Side-chain changes in a nanobody against a bacterial zinc-binding protein

The target is a bacterial zinc-binding protein: MGQKSATLPPIGLFGCFSGGSNTGSLTSLAALEAVRRLGSARVGICSLPAILNRVPRQSALVGKIQKIVVLDGCHNACARELLAGVGIRPDVYLNLEQDLGIAKQGPFTSLEFTEQEVQAVAGALIALLEAEAQKGEPGA

The starting binder is a nanobody, numbered sequentially: QLQLVESGGGLVQAGGSMRLSCAASRNNRLPEMGWHRQAPGKQRELVAKIIVRRPDYADSVKGRFTISRDNTKNTVYLQMNSLKVEDTAVYYCAAYDFFEEKSYWGQGTQVTVSS

All structures and binding effects here are predicted from computed models, not measured.

Problem 1. What would you expect if I51V were applied to the binder?

Solution. Expect much weaker binding. In CDR2, I51 rests against the target's helical A127 and L128, while the valine variant has no reliable pose. Losing a methyl group may leave this hydrophobic contact underfilled. The start remains the template, meaning the best design so far.

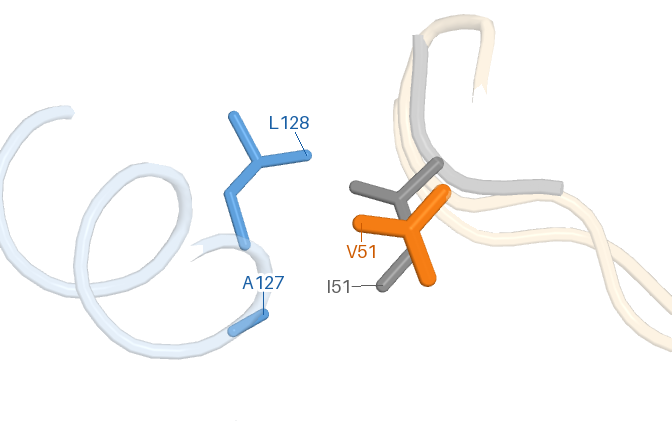
I51V, with the old side chain gray, the new one orange, and target A127 and L128 blue. Here and below, any dashes link polar atoms that lie close in one sampled model; some don't hold up in repeat predictions, and the text doesn't count them.

Problem 2. May I ask whether F98D is bad news for binding?

Solution. Yes, the prediction is far worse. CDR3's F98 lies across target A120, G123, A124 and A127; with aspartate, the binder's placement is uncertain. These small residues offer a flat surface that probably suits a ring better than a charge. The template stays.

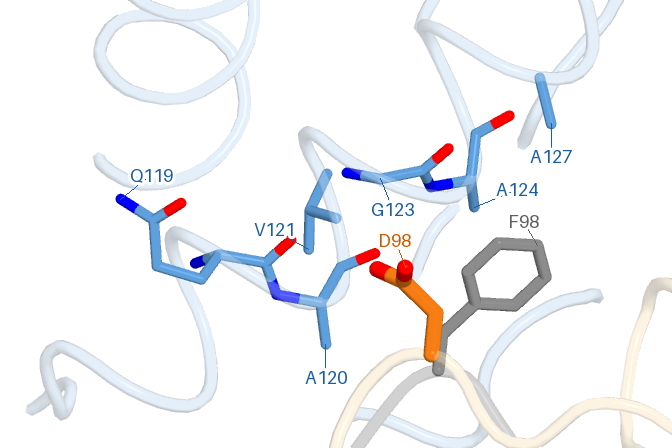
F98D laid onto the earlier pose, beside target A120, G123, A124 and A127.

Problem 3. How would binding shift if the binder took on R29W+D56E+F98Y?

Solution. It is predicted to stay about level. W29 presses on target L100, which arginine only grazed, and E56 loses a marginal contact with target K135. Y98 keeps target G123 and A127 but trades A120 and A124 for I126 and E130. The pose shifts, rearranging the contacts of binder P31, I51 and V52. Gains may offset losses, and the template is kept.

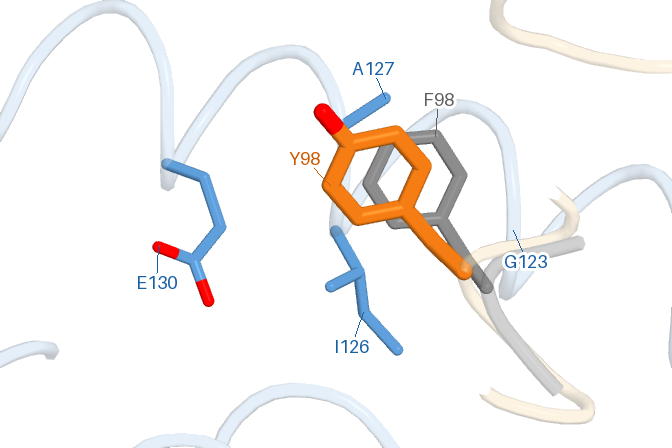
F98Y near target I126 and E130, with the old binder laid onto the new pose.

Problem 4. What would you expect from I51P?

Solution. Expect far weaker binding. Isoleucine's packing against target A127 and L128 gives way to an unsettled model. Proline reaches less far and may also distort the backbone. It is dropped.

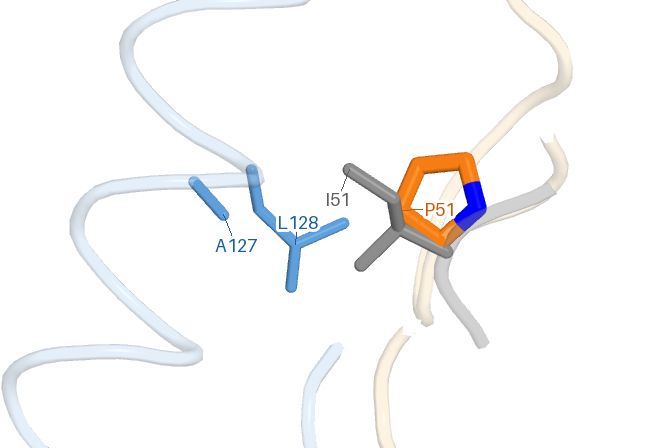
I51P laid onto the earlier pose, beside target A127 and L128.

Problem 5. Is R29G+I51V+F99W bad news for binding?

Solution. Yes, predicted binding falls sharply. Binder R29 skimmed target L100, while F99 nestled against target I102, E117 and A120 and made a backbone hydrogen bond to Q116. The variant has no dependable pose. I51V could explain that alone, so the other changes cannot be judged. None is kept.

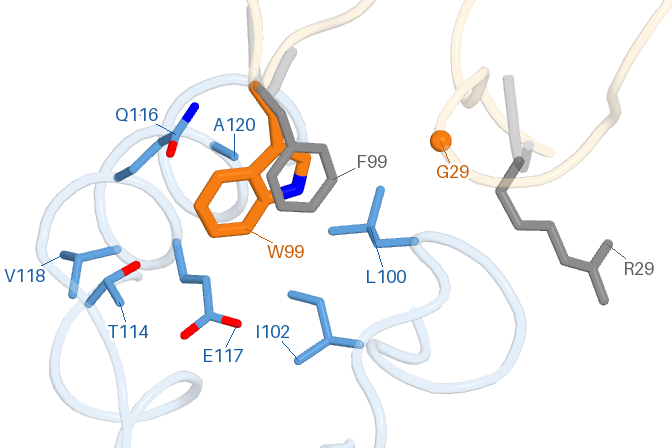
F99W and R29G laid onto the earlier pose, near target L100, I102 and E117.

Problem 6. How would binding shift with R54T?

Solution. It is predicted to strengthen. CDR2's R54 formed a salt bridge with target E132; threonine instead sits against target A131. A compact side chain may fit this helix better than a long, flexible one. This step gives the new template.

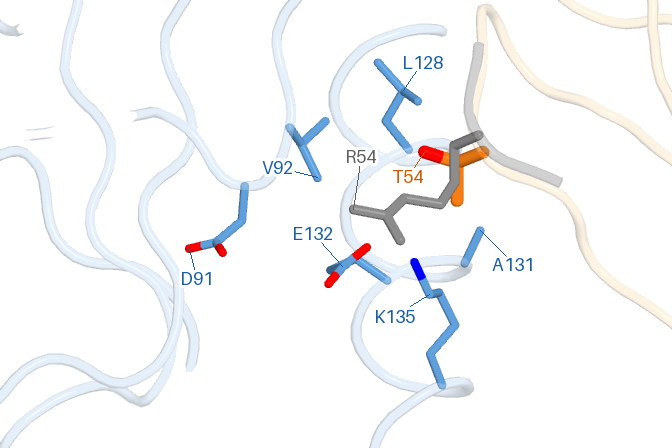
R54T beside target A131 and E132.

Problem 7. What would you expect if R29G+P31Y+I51V were applied?

Solution. Expect much weaker binding. In this template, binder R29 hydrogen-bonds to the backbone of target E97 and Q98, and binder P31 contacts target L100. The variant cannot be placed reliably. Shortening I51 is again a likely cause, though the CDR1 changes may contribute. The template stands.

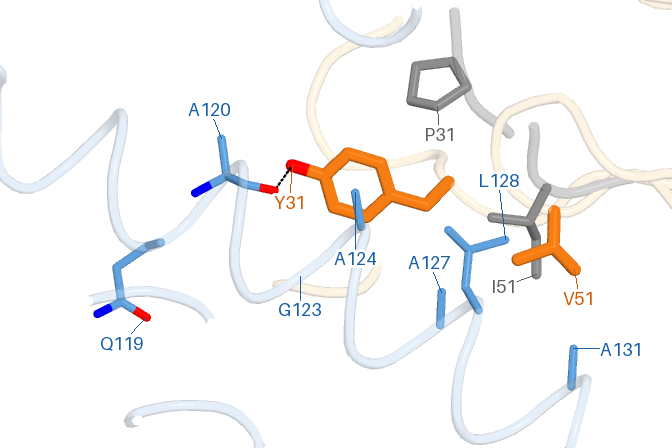
I51V and P31Y near target G123, A127 and L128.

Problem 8. May I ask whether E32R+Y57R+F99V is bad news?

Solution. Yes, modelled binding is far weaker. Binder E32 only brushed target A127, and binder Y57 had no lasting contact, but F99 touched target L100, I102, E117 and A120. No trustworthy pose remains. Losing the ring is a plausible cause, although the added arginines cannot be excluded. All are discarded.

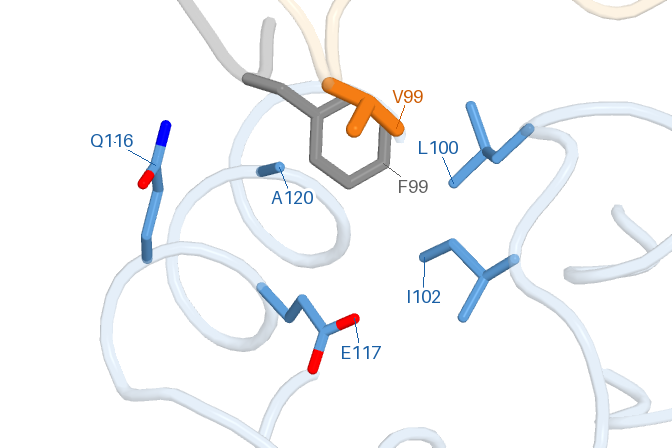
F99V among target L100, I102, E117 and A120.

Problem 9. How would binding shift if the template, now carrying T54, took on I51V?

Solution. It is predicted to weaken greatly. Isoleucine meets target A127 and L128, and valine again leaves the pose uncertain. T54 apparently cannot compensate, so I51 stays.

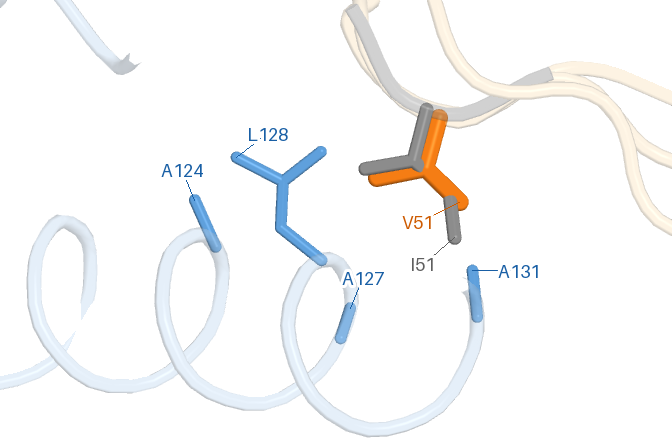
I51V beside target A127, L128 and A131.

Problem 10. What would you expect from R29D+F98D+E100N?

Solution. Expect a large loss of binding. Aspartate cannot donate R29's hydrogen bonds to the target backbone or replace F98's ring on the helix, while binder E100 scarcely reached target Q116. The new contacts are unresolved, but step 2 suggests F98D would suffice to cause the loss. The template holds.

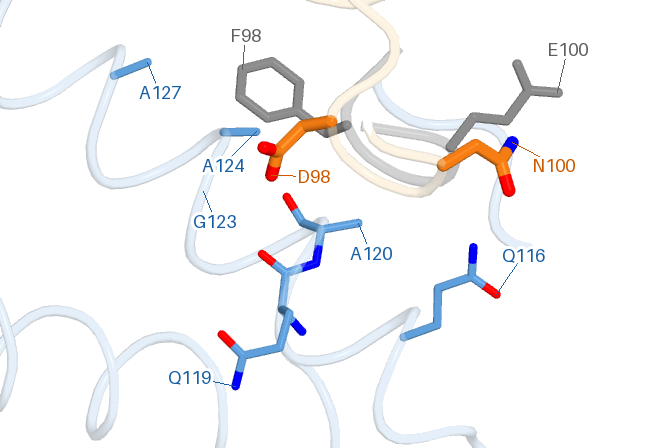
F98D and E100N laid onto the earlier pose, near target Q116, G123 and A124.

Problem 11. Is R29G+P31A+E32L bad news for binding?

Solution. No, it is predicted to be good news. G29 gives up the hydrogen bonds to target E97 and Q98, A31 only grazes target L100 where proline packed, and L32 loses a faint contact with target A127. These thinner CDR1 contacts do not explain the gain, and no single change can be credited. All three enter the template.

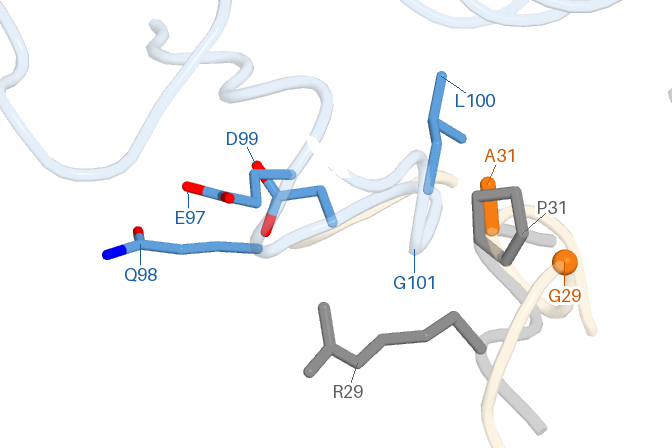
R29G and P31A beside target E97, Q98 and L100.

Problem 12. How would binding shift with V52H?

Solution. It is predicted to weaken sharply. CDR2's V52 tucks against target D99, whereas histidine yields no convincing pose. Its larger, polar ring may not fit there. Valine stays.

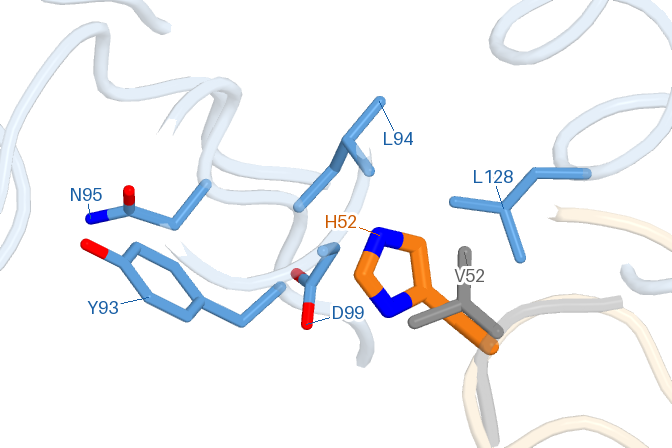
V52H laid onto the earlier pose, near target L94, D99 and L128.

Problem 13. What would you expect if R53F were applied?

Solution. Expect far weaker binding. Binder R53 forms a salt bridge with target D99 and hydrogen-bonds to the backbone of Y93, on a target strand. Phenylalanine can do neither and finds no stable contact, which probably explains the loss. Arginine is retained.

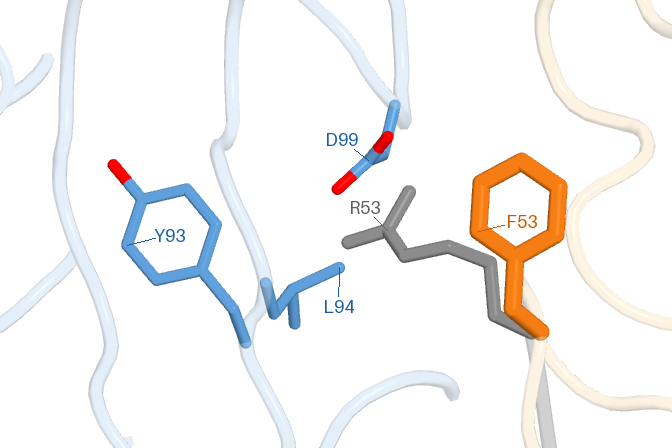
R53F beside target Y93, L94 and D99.

Problem 14. May I ask whether G29V+A31S+R53K is bad news?

Solution. Yes, predicted binding is weaker. K53 keeps the salt bridge to target D99 but loses the bond to Y93. Binder S31 makes no lasting contact, and T54 loses its hold on target A131 and E132. New packing on target L100 by binder V29, L30 and V52 apparently falls short. Charge alone may not replace arginine, though this step does not isolate it. The template is unchanged.

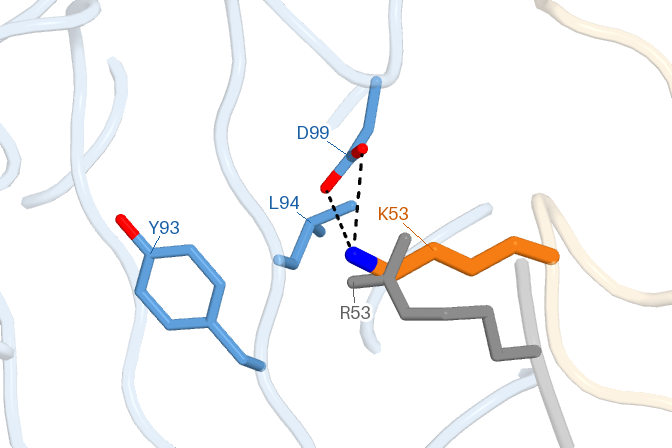
R53K beside target Y93, L94 and D99.

Problem 15. How would binding shift if the binder took on D56V?

Solution. It is predicted to strengthen. CDR2's D56 had no consistent partner, whereas valine settles against target A131, and binder F99 gains contact with target L100. Replacing a charge with a nonpolar group probably extends the hydrophobic patch along the helix. The change is kept.

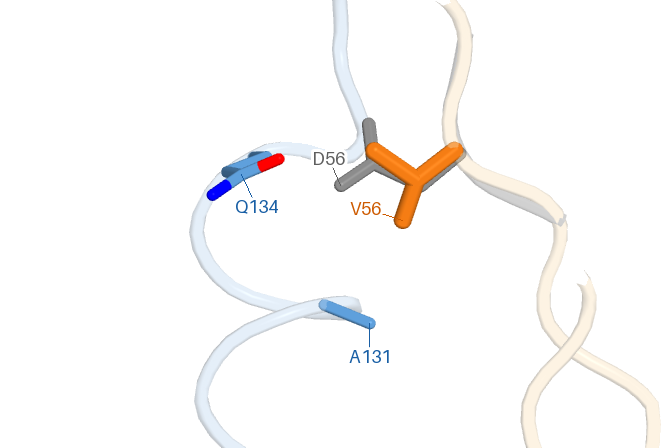
D56V beside target A131 and Q134.

The best design carries R29G+P31A+E32L+R54T+D56V and is predicted to bind far better than the start: QLQLVESGGGLVQAGGSMRLSCAASRNNGLALMGWHRQAPGKQRELVAKIIVRTPVYADSVKGRFTISRDNTKNTVYLQMNSLKVEDTAVYYCAAYDFFEEKSYWGQGTQVTVSS

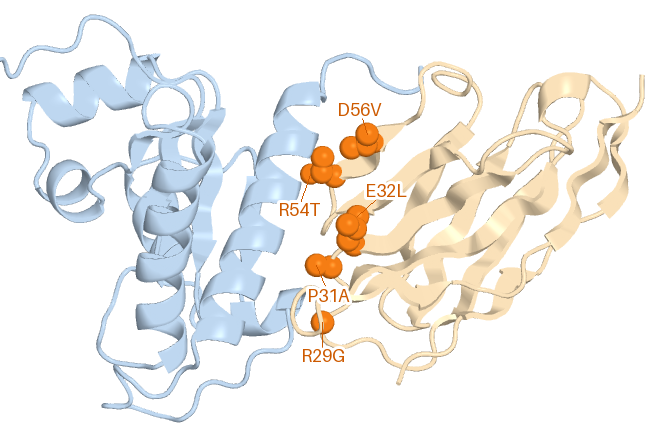
The final complex, with the target pale blue, the binder pale orange, and side chains that differ from the start as orange spheres.

The predictions favor a binder whose CDR2 and CDR3 cover the target helix from Q116 to E132 with mostly nonpolar side chains. That means isoleucine at 51, compact T54 and V56 beside target A131, an aromatic ring at 98, and probably phenylalanine at 99, which is varied only alongside other changes. Next to that helix, they favor valine at 52 and arginine at 53, which engages both target D99 and the Y93 backbone. CDR1 appears to need little direct contact. They disfavor valine or proline at 51, histidine at 52, losing arginine's polar bonds at 53, and a negative charge at 98.